A binder for this site on the amino-acid N-acetyltransferase from Tepidanaerobacter faces a mixed chemical problem. It must cover greasy side chains along the target's strands while also accommodating acidic groups and the arginines of a nearby helix.

Target sequence: MRFLIIIRKALPSEIGLIQNRLIHDAKESNVQLLKVDDIEDAMIIEVDDLIAGYGILDIYGDKALLRFVYIFPEHRGDGLGDGLVRALINYADRRGVKKIYLCGSEDTDYFTRFGFKHVCCTKSDCPINNNIDFKTAANCCTMELDVEEFFNTPQCRF

The starting binder is an 89-residue miniprotein: EIRRVKYSPGDDPLKIKEKVLKKLEKLLEELKNTDGEVMVLVFPAEGRAYIFALDYERLKKFYEIFEREVKKGKTLEEIVKKVAKELSQ

The two are predicted to dock like this:
């Protein structure tokens, strides 16, 4: 039985662990990662003192990319992903982020529960496409969240 | 898919409270040199969760209140409710 969940910023000593896990998971899933360096903003989620997942933001002024949200398979199905995503949005807000983007292919409907809306980021004014060199050729951001709207909308945060 | 939640009110409630205290102490030490941004979710019973979005100062208050109420012999849920009330002031 779980009784305590902690969602917190990853410690400097933990960044290497996150990088190694990303590399391992990419190899196991046969997914190519162009670059796993430059992780500055990461959060972890713990269940009863065991790390259960992590999430990574790339912040570019008042915009951010939700690069990665991963819950370890043994911890899925219990709403931990929801908690982690909400914590990442709060983290971004506290750092002045106004818009959060994500580039997903198959799971975009999941993110609508947080207020993410479909967008097309193939336009030249997409700030994430102009400043990110670690994505594959299909780097169109598929969803956008307005952070101010997220916090102004009544929601099931508790 | 049938969840069988085994939760007994008598199953070692003091150990649960002490585990939470030890984790909070560990967090305070680990986050001391950071902005201390943390979200704490406590599940004192099946289907009930208490959620706290904290910075370092509020985490420290959380710990102090929690420790105080544990020493009074309060239940986990009574403690978390007291923490929630005092942190909202």
């Amino acid at each position: 039985m779980r009784f305590l969940i902690i969602i917190r910023k990853a410690l400097p000593s933990e960044i290497g662990l996150i990088q190694n896990r990303l590399i391992h998971d990419a190899k196991e899933s046969n997914v190519q990662l162009l670059k796993v360096d430059d992780i500055e903003d990461a959060m972890i989620i713990e269940v009863d003192d065991l790390i259960a997942g992590y999430g990574i933001l790339d912040i570019y002024g008042d915009k951010a990319l939700l690069r990665f949200v991963y819950i370890f398979p043994e911890h899925r199905g219990d709403g931990l992903g929801d908690g982690l995503v909400r914590a990442l949005i709060n983290y971004a807000d506290r750092r002045g982020v106004k818009k959060i983007y994500l580039c997903g292919s198959e799971d975009t409907d999941y993110f609508t529960r947080f207020g993410f809306k479909h967008v097309c980021c193939t336009k030249s004014d997409c700030p994430i496409n102009n400043n990110i060199d670690f994505k594959t050729a299909a780097n169109c951001c598929t969803m956008e969240l307005d952070v101010e709207e997220f916090f102004n909308t009544p929601q099931c945060r508790f | 898919e049938i969840r069988r939640v085994k939760y007994s009110p008598g199953d070692d409630p003091l150990k649960i409270k002490e585990k939470v205290l030890k984790k909070l102490e560990k967090l305070l030490e680990e986050l001391k040199n950071t902005d201390g941004e943390v979200m704490v979710l406590v599940f004192p019973a099946e289907g009930r969760a208490y959620i706290f979005a904290l910075d370092y100062e509020r985490l420290k208050k959380f710990y102090e209140i929690f420790e105080r109420e544990v020493k009074k012999g309060k239940t986990l849920e009574e403690i978390v409710k007291k923490v929630a009330k005092e942190l909202s002031q």

Every effect reported here rests on a predicted interface score, and the structures too are computed rather than measured. Each mutant is made from, and compared with, the incumbent, meaning the best design so far. Mutations always refer to the binder.

## Mutant 1: E37K

Problem: Binder loop residue E37 forms a salt bridge with target R95. What happens when E37K reverses its charge?

Solution: The mutant is far inferior by the score, so the starting design stays. No reliable binding arrangement is predicted. Lysine cannot keep the bridge, and target R94 and R95 probably repel it.

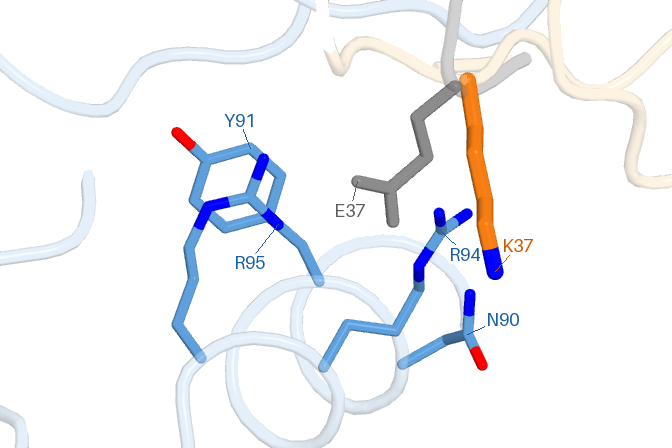
E37K laid onto the earlier design's pose, with the old side chain in gray, the new one in orange and target N90, Y91, R94 and R95 in blue. In every panel, a dashed line is a polar contact in that particular model; the text counts only contacts that most of the models share.

## Mutant 2: D55E

Problem: D55, in a binder loop, has no consistent contact with the target. Does it matter if D55E lengthens the acid by one carbon?

Solution: By the score, it is inferior and is dropped. E55 just grazes target R94, while binder E37 gains a salt bridge to that arginine. These contacts do not explain the decline.

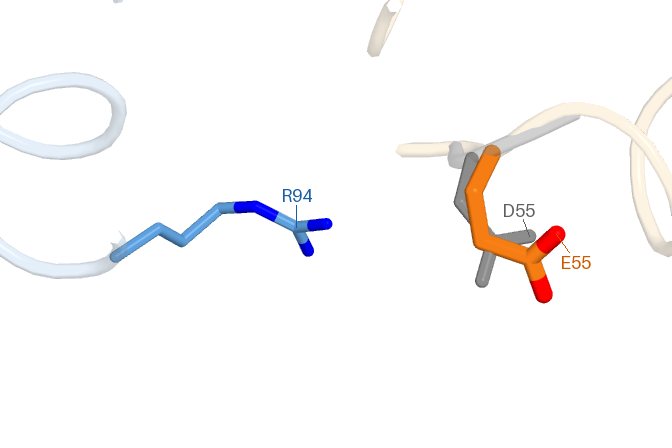
D55E beside target R94.

## Mutant 3: E37R

Problem: E37R replaces the glutamate paired with target R95 by a long side chain rich in hydrogen-bond donors. How does it compare?

Solution: The score rates it far inferior, and the incumbent stands. The prediction settles on no dependable pose. As with lysine, a large cation seems ill suited to a spot beside two target arginines.

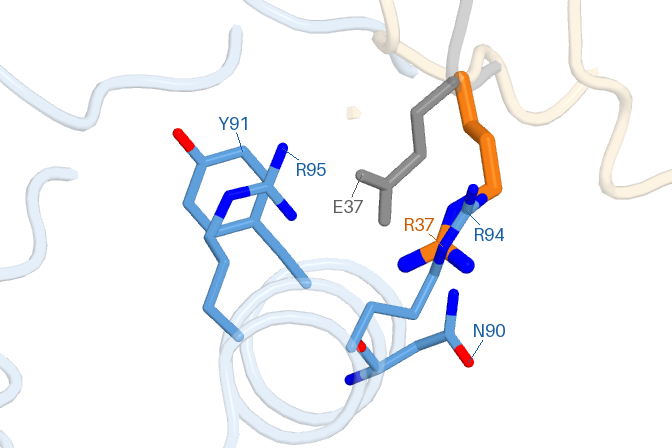
E37R laid onto the earlier design's pose, with target N90, Y91, R94 and R95.

## Mutant 4: L27V

Problem: L27, on the binder's first helix, rests against target I6. What does the shorter, branched side chain of L27V do?

Solution: This mutant is inferior by the score and is set aside. V27 only brushes target I6 and R8, although binder F43 picks up target R2. Valine probably lacks the reach to cover the isoleucine as leucine does.

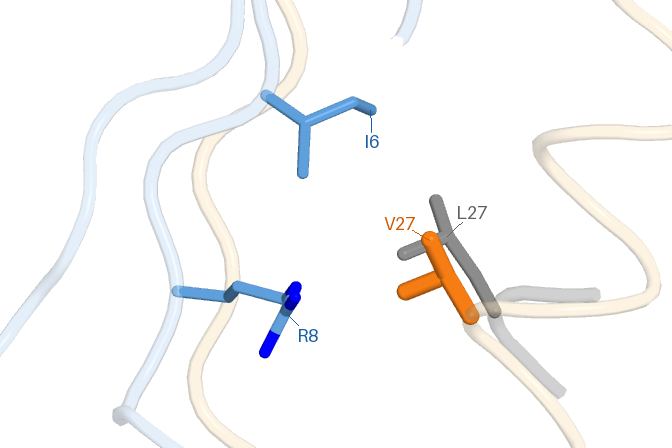
L27V with target I6 and R8.

## Mutant 5: E37D

Problem: E37D keeps the negative charge that pairs with target R95 but draws it nearer the backbone. What is the effect?

Solution: The two are level by the score, so E37 stays. D37 bridges to both target R94 and R95 and packs against Y91 and R94. A short acid appears to fit here, but an extra salt bridge need not bring a gain.

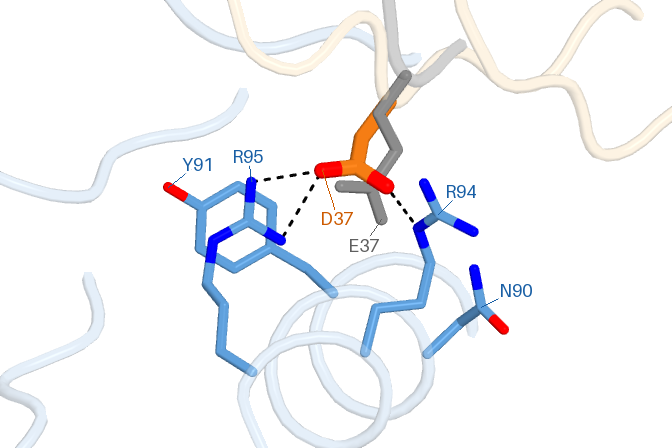
E37D among target N90, Y91, R94 and R95.

## Mutant 6: E37Y

Problem: Aromatic rings can stack against arginine. How does E37Y fare when it exchanges the salt bridge to target R95 for such a ring?

Solution: It proves far inferior by the score and is discarded. The binder cannot be placed with confidence. Tyrosine gives up the charge pairing and may be too bulky for the space beside the target helix.

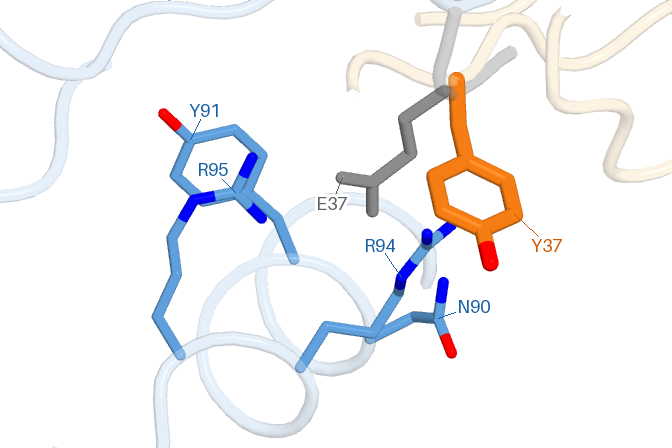
E37Y laid onto the earlier design's pose, with target N90, Y91, R94 and R95.

## Mutant 7: E30L

Problem: E30, on the binder's first helix, lies against target L11. What follows when E30L gives that leucine a hydrophobic partner?

Solution: By the score the mutant is far inferior, leaving the incumbent in place. L30 touches target R8 as well as L11, and binder E37 adds a bridge to target R94. Leucine's forked tip may sit awkwardly near R8, but the contacts offer no clear cause.

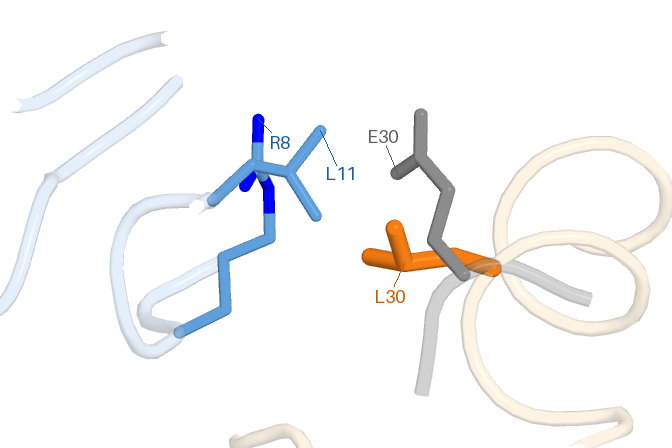
E30L with target R8 and L11.

## Mutant 8: L31A

Problem: L31, on the same binder helix, makes only glancing contact with target R8 and L11. What comes of trimming it with L31A?

Solution: The result is far inferior by the score, and leucine is retained. No trustworthy pose emerges. L31 may brace the helix against the rest of the binder, a role that its light target contacts would not reveal.

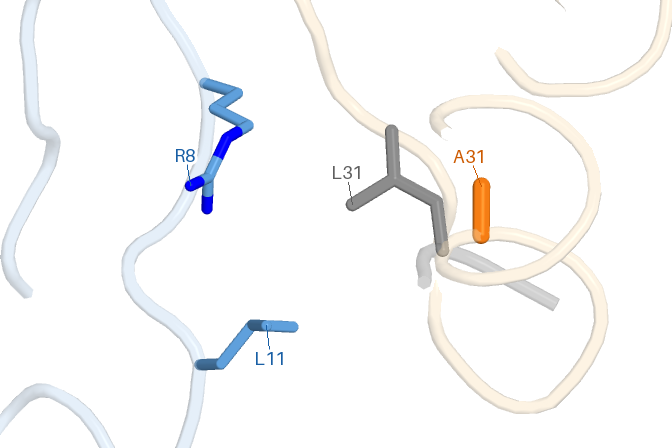
L31A near target R8 and L11.

## Mutant 9: D35E

Problem: Binder loop residue D35 has no lasting target contact. How does D35E, with the same charge and more reach, perform?

Solution: The score marks it far inferior, so D35 remains. The modelled complex has no well-supported arrangement. Aspartate often stabilizes turns by hydrogen bonding to nearby backbone, and glutamate may fail to hold this loop in shape.

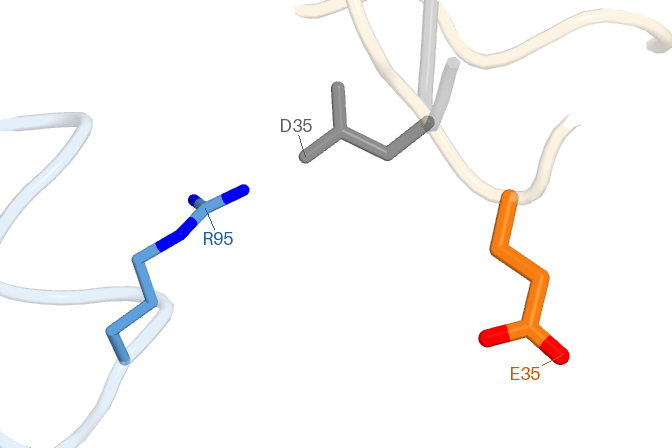
D35E near target R95.

## Mutant 10: R4I

Problem: R4, in a loop near the binder's N-terminus, does not steadily touch the target. What happens when R4I makes it hydrophobic?

Solution: The mutant is inferior by the score and is not kept. The binder adopts a different pose, with its I4 against target R86. Since the whole arrangement changes, no single contact accounts for the loss.

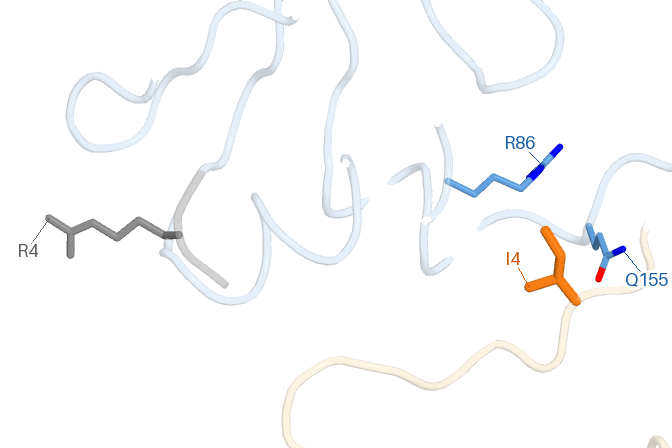
R4I, with the old binder laid onto the new pose, and target R86 and Q155.

## Mutant 11: E37P

Problem: E37P swaps the salt bridge to target R95 for a compact, uncharged ring that restricts the backbone. How does that trade turn out?

Solution: It is superior by the score and becomes the incumbent. P37 nestles against target M43, N90, Y91 and R94. Binder L31 now packs against target R8, and binder F43 against target R2. Proline probably fills the space snugly while steadying the loop. An acid is therefore not required here, and shape seems to matter alongside charge.

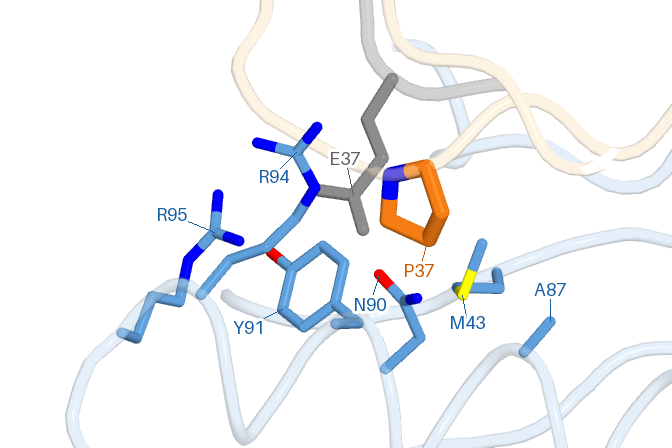
E37P among target M43, A87, N90, Y91, R94 and R95.

## Mutant 12: E30Q

Problem: With P37 in place, binder E30 still leans on target L11. What does E30Q achieve by removing the charge while keeping the shape?

Solution: By the score this mutant is superior, and the new incumbent carries both P37 and Q30. Glutamine contacts the same L11, so no new partner explains the gain. A neutral amide may be less costly than a carboxylate to shield from water beside a leucine.

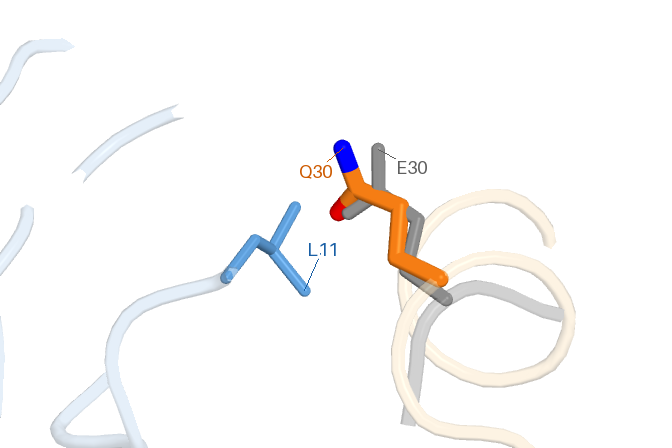
E30Q against target L11.

## Mutant 13: K23R

Problem: K23, on the binder's first helix, now packs against target L4 and D49 and forms salt bridges with E46 and D49. How does K23R, another cation, compare?

Solution: Arginine is inferior by the score, so lysine stays. R23 keeps those contacts and adds target I6, but comes close to the positive target R8. Binder K26 loses its bridge to target D49, binder G36 its backbone hydrogen bond to target R95, and binder P37 its contact with target M43. Repulsion and a larger head group plausibly unsettle the wider interface.

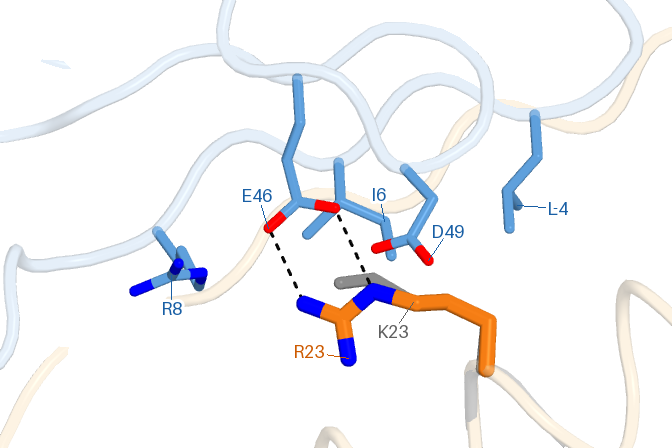
K23R with target L4, I6, R8, E46 and D49.

## Mutant 14: M39V

Problem: M39, in the binder's first strand, hydrogen bonds backbone to backbone with target I7 and packs against I7 and A87. What does M39V change?

Solution: The mutant is comparable by the score, and M39 is kept. V39 preserves both interactions with I7 and touches target F158 instead of A87. The backbone pairing likely matters more than which of these hydrophobic side chains accompanies it.

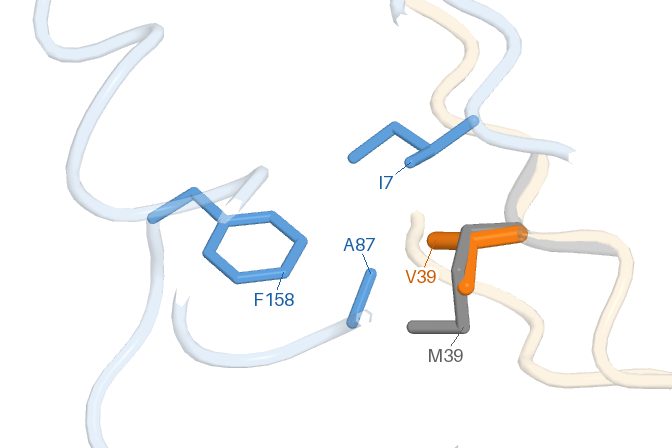
M39V with target I7, A87 and F158.

## Mutant 15: P37F

Problem: Binder P37 sits against target M43, N90, Y91 and R94. What happens when P37F offers them a larger hydrophobic ring?

Solution: The score finds it far inferior, and proline remains. The binder shifts, bringing F37 against target R8. Binder V38 now pairs with target I7 and binder M39 meets target L4, while binder I16, K19 and V20 all lose target F3. Together with the tyrosine result, this suggests that an aromatic ring is too big for this spot.

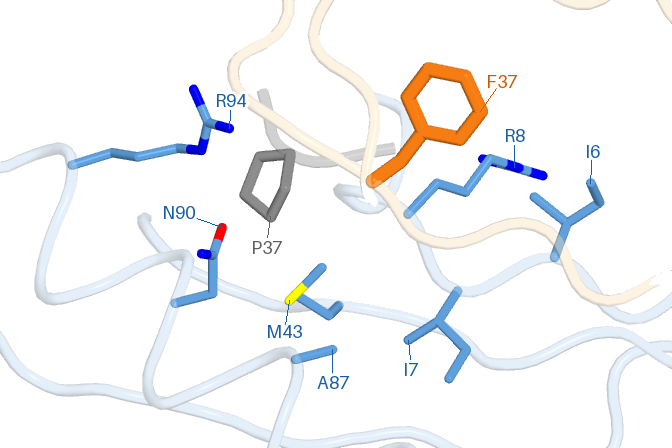
P37F with target I6, I7, R8, M43, A87, N90 and R94.

## Mutant 16: I16M

Problem: I16, on the binder's first helix, helps cover target F3. What is the effect of the more flexible side chain in I16M?

Solution: Mutant and incumbent are about equal by the score, so I16 stays. M16 still contacts F3. Binder I2, V5 and S8 gain contacts with target G83, I5 and M1, respectively, while binder F43 loses target R2. Either side chain seems adequate for covering the ring.

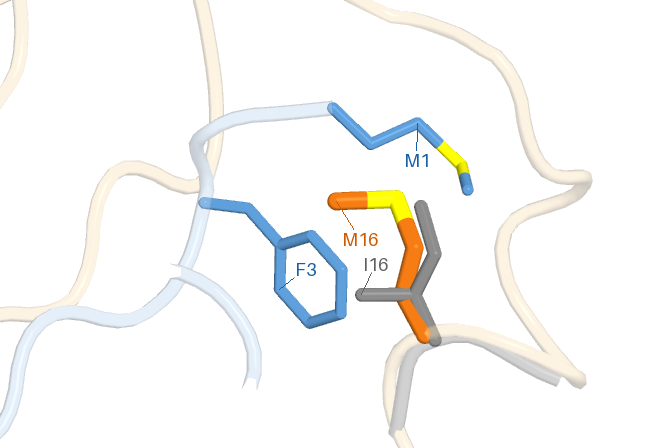
I16M with target M1 and F3.

## Mutant 17: Q30V

Problem: Binder Q30 lies against target L11. How does Q30V, which is short and nonpolar, fare there?

Solution: By the score it is essentially tied, and Q30 is retained. V30 also contacts L11, so the amide appears dispensable. Leucine's poor showing is thus hard to blame on hydrophobicity alone, though it was tested before P37 was present.

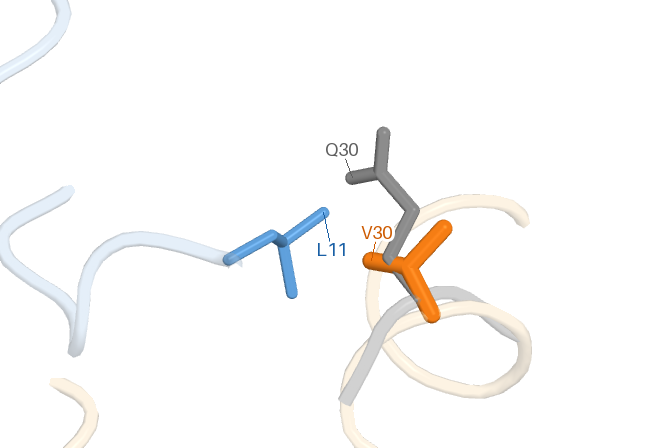
Q30V against target L11.

## What the target asks of a binder

The best design combines E37P and E30Q and is far superior to the start by the score. Its interface is confidently predicted, though actual binding is unknown.

Final sequence: EIRRVKYSPGDDPLKIKEKVLKKLEKLLEQLKNTDGPVMVLVFPAEGRAYIFALDYERLKKFYEIFEREVKKGKTLEEIVKKVAKELSQ

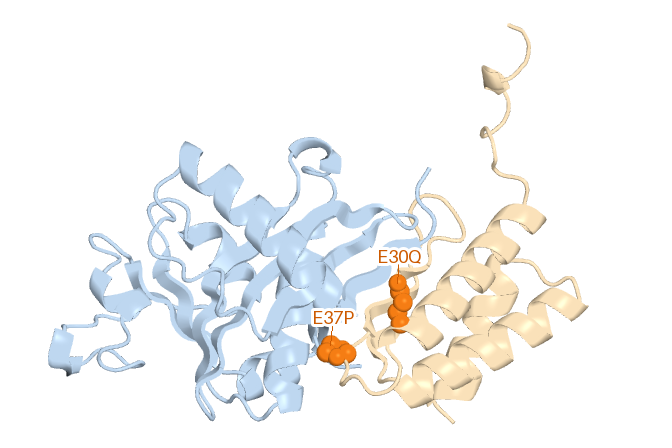
The whole final complex, with the target in pale blue, the binder in pale orange and the side chains that differ from the start as orange spheres.

The predictions favor a binder that pairs its backbone with the target's first strand and covers the adjoining hydrophobic groups. Binder M39, L41 and F43 hydrogen bond to the backbone of target I7, I5 and F3, respectively, with valine an acceptable alternative at 39. Binder I16, K19 and V20 cover target F3, and methionine also serves at 16. Binder L27 and V40 meet target I6, binder L31 meets target R8, and binder I51 meets target F158.

Against the target helix, the favored residue at binder position 37 is compact proline, with acids workable but less favored. In the final model, binder D35 and the G36 backbone engage target R95. Target E46 and D49 are best met by lysine at binder position 23, with binder K26 also bridging to D49. Beside target L11, binder position 30 does best with neutral glutamine or valine.

The predictions argue against cations or aromatic rings at binder position 37, arginine at 23, leucine at 30, and shortening L27 or L31. They also disfavor D35E, D55E and R4I, so a residue with no steady target contact should not be assumed free to change.